# Reading the interface of a minibinder for UPF0102 protein AUK64_1632

The binder covers one helix face of the bacterial UPF0102 protein AUK64_1632, along with neighbouring strands and an acidic loop. Nonpolar side chains share this surface with polar and charged ones.

Target: MKVMAKHNELGKLGEEIALHYLIGKGYEIVERNWHNIHKEIDIIAKKGKELVIVEVKTRQSDEYGEPDAAVTRQKQSRLISAANAYLFEKKLDLGTRFDIISIVFQGEDPIINHIEDAFLP

Starting binder, 72 residues: MSEEEKKKIKEEAKEFMKKQIEKHPESFLSFLEHPKISKRMLEIIYGGRYEAFEDEDIKELIEYAKKVREKQ

The predicted pose of the binder on its target:
Amino acid sequence: MKVMAKHNELGKLGEEIALHYLIGKGYEIVERNWHNIHKEIDIIAKKGKELVIVEVKTRQSDEYGEPDAAVTRQKQSRLISAANAYLFEKKLDLGTRFDIISIVFQGEDPIINHIEDAFLP
Amino acid sequence: MSEEEKKKIKEEAKEFMKKQIEKHPESFLSFLEHPKISKRMLEIIYGGRYEAFEDEDIKELIEYAKKVREKQ
């Protein structure tokens, strides 16, 4: 079947691609789909002494035009809160970095845009 | 690039991938066996050093991931 069956299937594939992209770039994967009550983080990675909080956004290119790499201020606030909860839970004293990985499928080919330090806490 | 250099690059890429499989065997098995993952997608995701991979190389990595999973 050529068409992605549902939006959550496309998102799951995008998250898998982002995970392996990070592995290929030398990141250590610490968590995937971390949840704590109402807090969610797609991927938690580490590079050197830095904890990297990754939000993954996935789209098919021919549905609505341009890829949406932006994260709303509300989502930024939620990710910052989730990162703080994670650091507290794990008793970690690490600097944190917030990244976005945007994946746009052009047919079956993913176009991966990794935006490092996408926003500050 | 000579055929010997190409073979060396491919073997180094396989060794790198096997090390990652040792850390994340379930994730790699799920990824490599995913029906929409192709050699081209692997090149895009992991970079050009994997462009020389054949289906046989992918099957080797899948078998390796299964062995690692069985040891855990």

All structures and binding effects here come from computation, not measurement. Each trial alters the best design so far. Swapped residues belong to the binder, and the residues they touch belong to the target.

## Trial 1

Q: His24 rests on target Ile29, and Met41 on Ile17 and Pro110. With asparagine in place of His24 and phenylalanine in place of Met41, is predicted binding more or less avid?

A: Less avid, so both swaps are dropped. The variant cannot be placed reliably on the target, leaving the cause unclear.

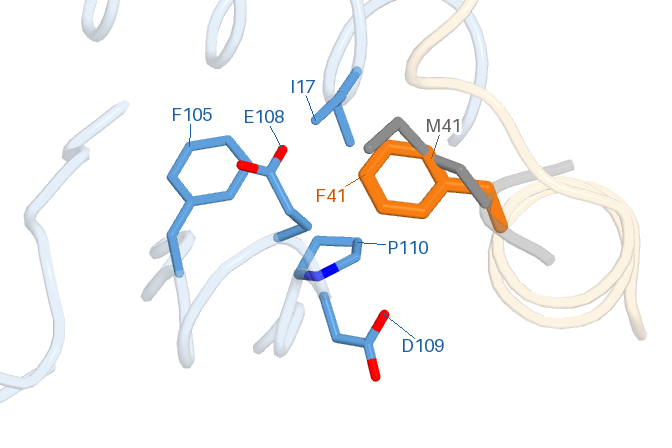
Phenylalanine (orange) in place of Met41 (gray), with target residues including Ile17 and Pro110 (blue). Dashes in these pictures mark polar contacts in a single prediction; only those that persist from model to model count as bonds in the text.

## Trial 2

Q: His24 touches target Ile29, while Arg49 grazes Gly24. Should I expect asparagine in place of His24 and glutamate in place of Arg49 to change binding?

A: No, predicted binding stays about the same, and neither swap is kept. Neither new residue holds a contact, and binder Ile44 leaves Asp109 and Pro110, suggesting these contacts are dispensable.

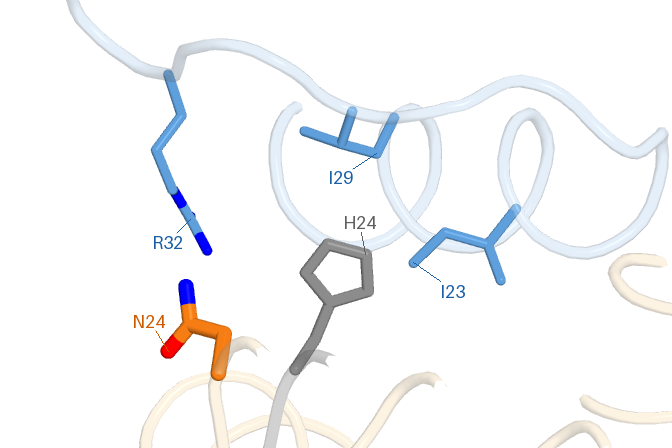
Asparagine in place of His24, with target Ile23, Ile29 and Arg32.

## Trial 3

Q: Phe28 lies against target His20 and Ile23, and Met41 against Ile17 and Pro110. Would I regret ordering tyrosine in place of Phe28 and phenylalanine in place of Met41?

A: Probably; predicted binding gets far worse. No dependable arrangement emerges. Burying tyrosine's hydroxyl may be costly, though neither swap is tested alone.

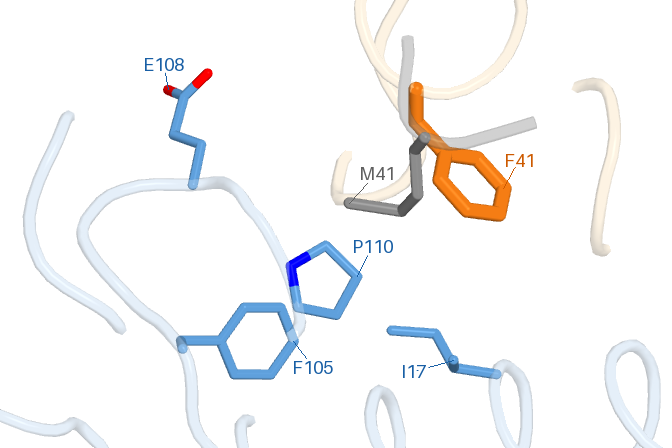
Phenylalanine in place of Met41, overlaid on the earlier pose with target Ile17 and Pro110.

## Trial 4

Q: Ile45 touches target Ile17, His20 and Tyr21; Tyr46 touches His20 and Gly24, hydrogen-bonding to the histidine. Do glutamine in place of Ile45 and serine in place of Tyr46 make a better or worse binder?

A: A far worse one, by prediction. Its position is uncertain, but these polar replacements plausibly remove nonpolar cover around target His20.

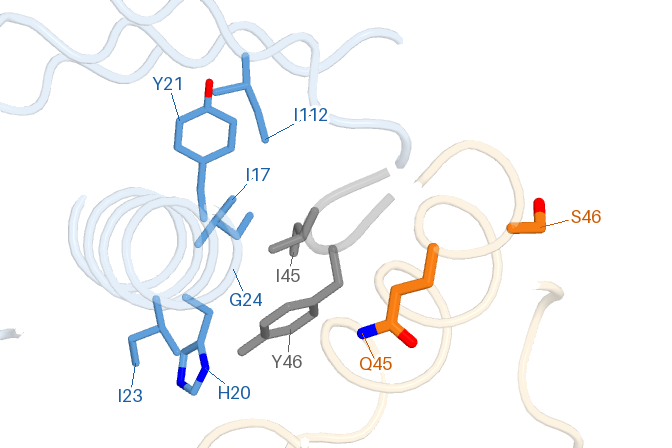
Glutamine and serine in place of Ile45 and Tyr46, overlaid on the earlier pose with target His20 and Tyr21.

## Trial 5

Q: His34 meets target Leu13, and Ile45 meets Ile17, His20 and Tyr21. Do tyrosine in place of His34 and valine in place of Ile45 give the target a stronger partner?

A: No, a weaker one is predicted. Tyr34 keeps Leu13, but Val45 touches Gly24 instead, and contacts shift elsewhere. Valine, one carbon smaller, may fill the site less well.

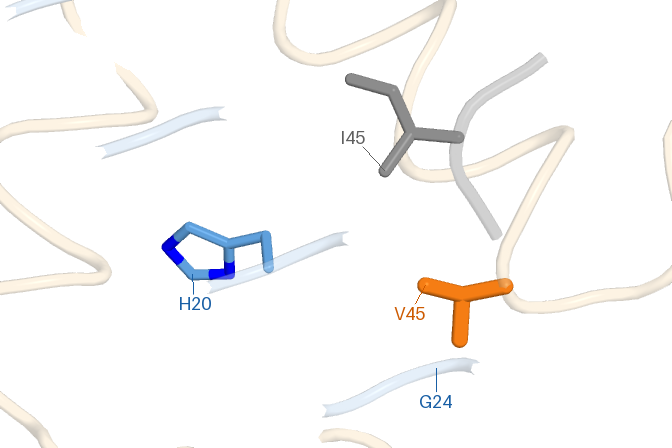
Valine in place of Ile45, with the old binder overlaid, beside target His20 and Gly24.

## Trial 6

Q: Ile37 brushes target Leu13, while Ile45 sits against Ile17, His20 and Tyr21. With phenylalanine in place of Ile37 and glutamate in place of Ile45, is modelled binding more or less avid?

A: Far less avid. No trustworthy pose results. A charge in Ile45's largely nonpolar site is a likely burden, though the added ring could also interfere.

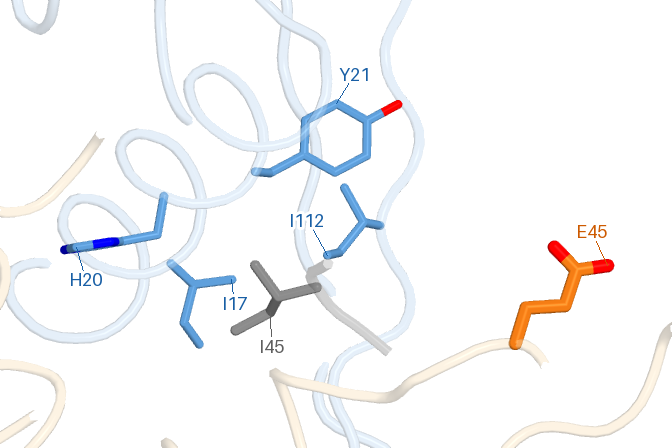
Glutamate in place of Ile45, overlaid on the earlier pose with target Ile17, His20 and Tyr21.

## Trial 7

Q: Glu33 has no lasting target contact, and Arg49 only skims Gly24. Should I expect glutamine in place of Glu33 and asparagine in place of Arg49 to leave binding intact or change it?

A: Expect a change for the better; both swaps carry forward. Each removes a charge, but neither new residue steadily touches the target, so contacts do not explain the gain.

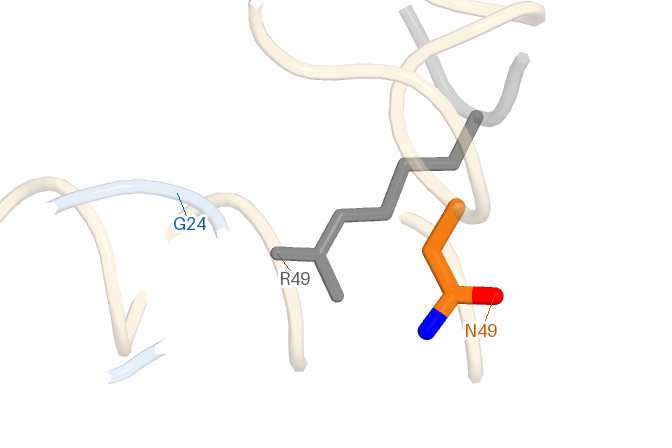
Asparagine in place of Arg49, with target Gly24.

## Trial 8

Q: Met41 now rests on target Pro110, and Ile44 on Asp109 and Pro110. Would I regret ordering isoleucine in place of Met41 and methionine in place of Ile44?

A: Probably; computed binding gets worse. Ile41 reaches Ile17, Tyr21 and Ile112, and Met44 also meets Ile112. Both leave the target's loop, which may outweigh the new packing.

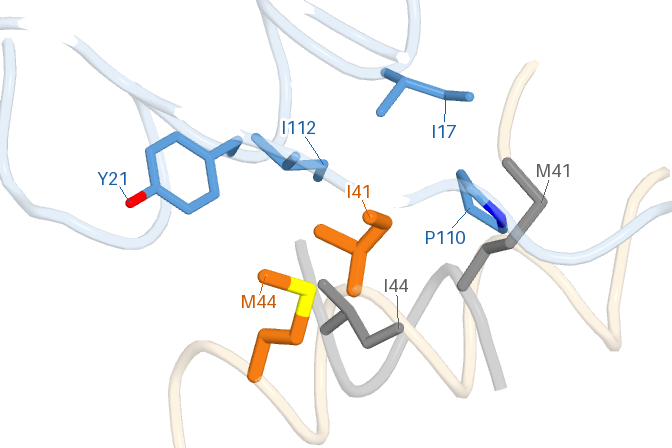
Isoleucine and methionine in place of Met41 and Ile44, with the old binder overlaid, beside target Pro110 and Ile112.

## Trial 9

Q: Met17 makes no consistent contact, while Gln20 leans on target Ile23. Do phenylalanine in place of Met17 and glutamate in place of Gln20 make a better or worse binder?

A: A better one is predicted, and both swaps stay. Glu20 keeps the Ile23 contact, Phe17 just grazes that residue, and binder Ile44 loses Asp109. These small changes leave the gain unexplained.

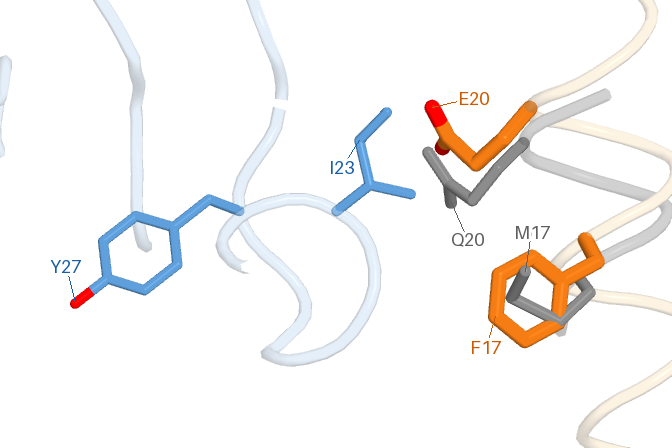
Phenylalanine and glutamate in place of Met17 and Gln20, with target Ile23 and Tyr27.

## Trial 10

Q: Phe28 covers target His20 and Ile23; Phe31 covers Glu16, Ile17 and His20. Do methionine in place of Phe28 and tyrosine in place of Phe31 give the target a stronger partner?

A: No, a far weaker one is predicted. The variant finds no convincing placement. Together with trial 3, this suggests that the target helix suits rigid, nonpolar rings here.

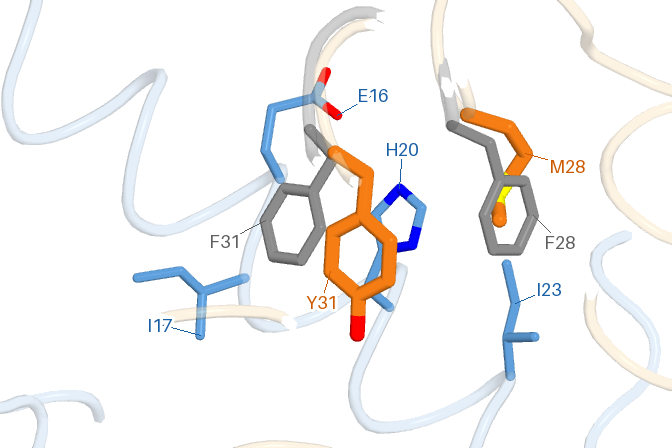
Methionine and tyrosine in place of Phe28 and Phe31, overlaid on the earlier pose with target Glu16, His20 and Ile23.

## Trial 11

Q: Arg40 forms a salt bridge with target Asp109, and Tyr46 presses on His20 and hydrogen-bonds to it. With lysine in place of Arg40 and phenylalanine in place of Tyr46, is predicted binding more or less avid?

A: Far less avid. The new contacts are uncertain. Lysine keeps the charge, whereas phenylalanine lacks the hydroxyl, making the hydrogen bond a plausible loss.

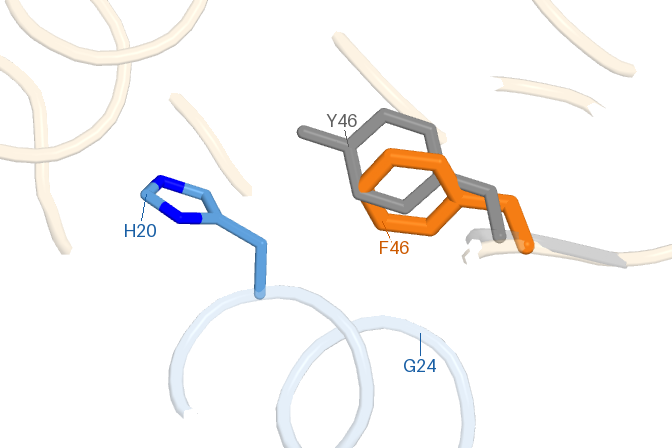
Phenylalanine in place of Tyr46, with target His20 and Gly24.

## Trial 12

Q: Neither Leu42 nor Gly48 steadily touches the target. Should I expect lysine in place of each to leave binding intact or change it?

A: Expect a change for the better; both lysines are kept. Neither engages the target, and binder Phe31 loses Ile17, so contacts offer no explanation. Lysine generally favors helices more than glycine does, which might help.

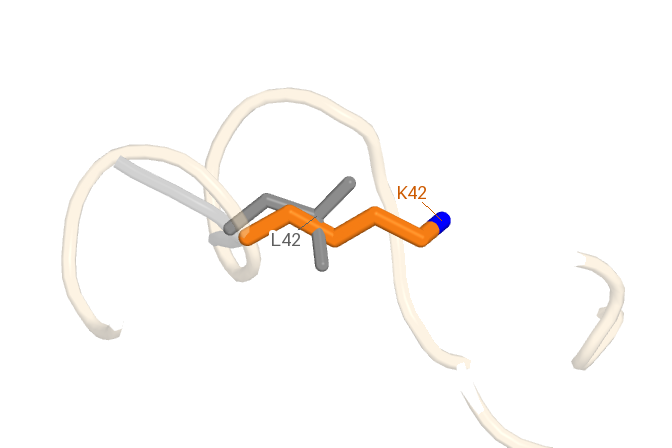
Lysine in place of Leu42, with no target residue close enough to draw.

## Trial 13

Q: Met41 touches target Pro110, and Ile44 is back against Asp109. Would I regret ordering phenylalanine in place of Met41 and lysine in place of Ile44?

A: No, predicted binding improves, and both swaps carry forward. Phe41 spans Ile17, Asp109, Pro110 and Ile112, while Lys44 holds no contact. Among other shifts, binder Ser38 gains a hydrogen bond to Asp109. The ring may usefully bridge the target's helix and loop, but it also appears in trials 1 and 3, so any benefit seems to depend on the accompanying residues.

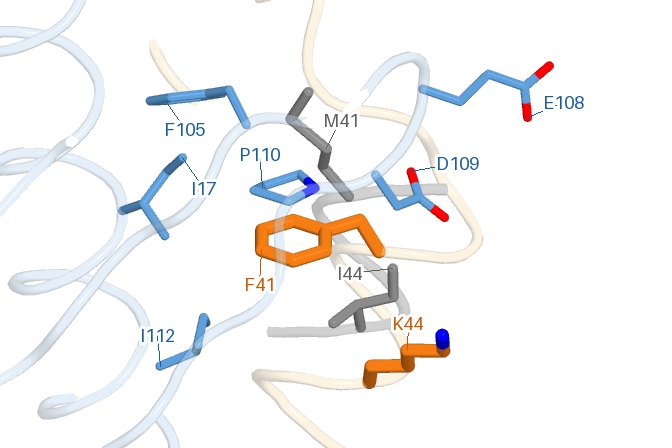
Phenylalanine and lysine in place of Met41 and Ile44, with target Ile17, Asp109, Pro110 and Ile112.

## Trial 14

Q: His34 contacts target Leu13, and Tyr46 lies hydrogen-bonded against His20. Do asparagine in place of His34 and phenylalanine in place of Tyr46 make a better or worse binder?

A: A far worse one, as modelled. Asn34 hardly reaches Leu13, and Phe46 touches His20, Ile23 and Gly24 without the hydrogen bond. As in trial 11, the hydroxyl seems important, though neither trial isolates it.

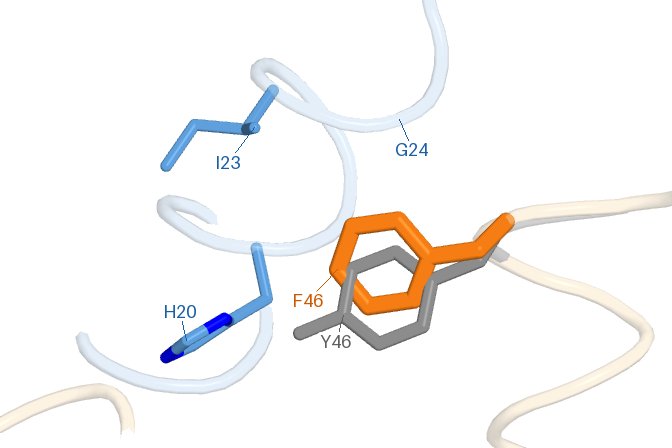
Phenylalanine in place of Tyr46, with target His20, Ile23 and Gly24.

## Trial 15

Q: Binder Glu20 rests on target Ile23, and Ile45 on target His20. Do phenylalanine in place of Glu20 and valine in place of Ile45 give the target a stronger partner?

A: No, a far weaker one is predicted. Phe20 covers Leu19, His20 and Ile23, and Val45 meets His20 and Tyr21. Binder His24 and Phe28 lose their contacts, so the new ring may displace Phe28; valine may also contribute.

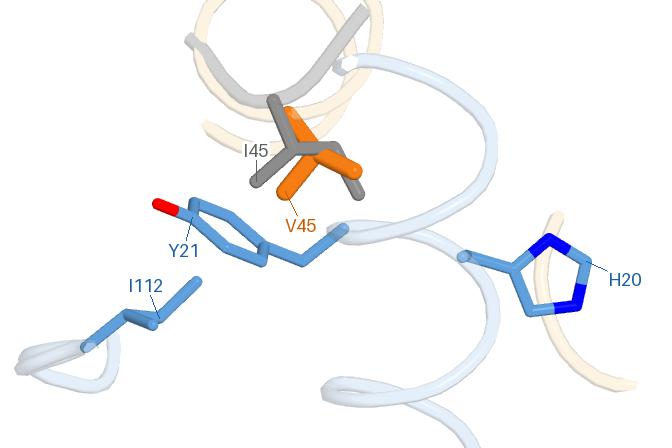
Valine in place of Ile45, with target His20, Tyr21 and Ile112.

## Trial 16

Q: His24 touches target Ile29, while Phe31 spans Glu16, Ile17 and His20. With tyrosine in place of His24 and leucine in place of Phe31, is computed binding more or less avid?

A: Less avid. Tyr24 reaches Ile23, Ile29 and Arg32, but Leu31 retains only His20. Losing Phe31's broad ring probably costs more than the tyrosine adds.

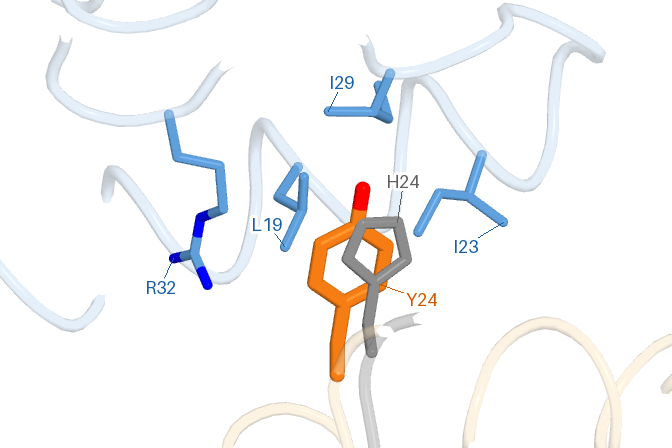
Tyrosine in place of His24, with target Ile23, Ile29 and Arg32.

## What this target wants

The best design overall comes from trial 13 and is predicted to bind far better than the start. It carries Phe17, Glu20, Gln33, Phe41, Lys42, Lys44, Lys48 and Asn49.

Final binder: MSEEEKKKIKEEAKEFFKKEIEKHPESFLSFLQHPKISKRFKEKIYGKNYEAFEDEDIKELIEYAKKVREKQ

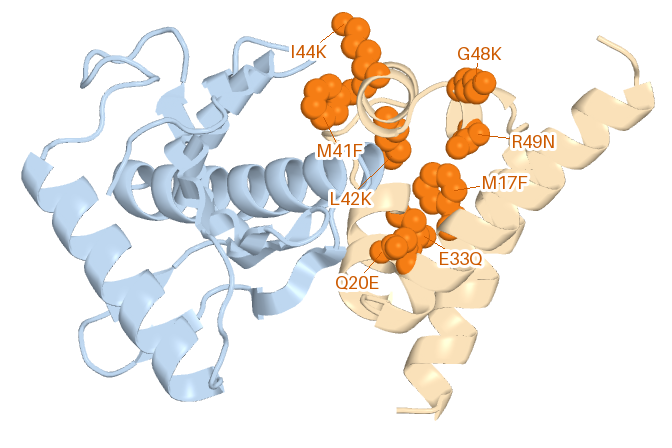
The final complex, with the target pale blue, the binder pale orange and changed side chains as orange spheres.

The predictions favor surrounding target His20 with phenylalanines at binder positions 28 and 31, isoleucine at 45, and hydrogen-bonding partners in Ser27 and Tyr46. Binder His34, Lys36 and Ile37 cover target Leu13, while Phe16 and Glu20 flank target Ile23.

At the acidic loop, the favored design pairs binder Arg40 with target Glu108 and Asp109, and hydrogen-bonds Ser38 to Asp109. Phenylalanine at 41, accompanied by lysine at 44, reaches from target Ile17 to Pro110 and Ile112.

The predictions argue against smaller or polar residues at 45, losing the hydroxyl at 46, replacing the rings at 28 or 31, and adding a ring at 20. Because the swaps come in pairs, each preference is an inference, and some predicted gains arise at positions with no steady hold on the target.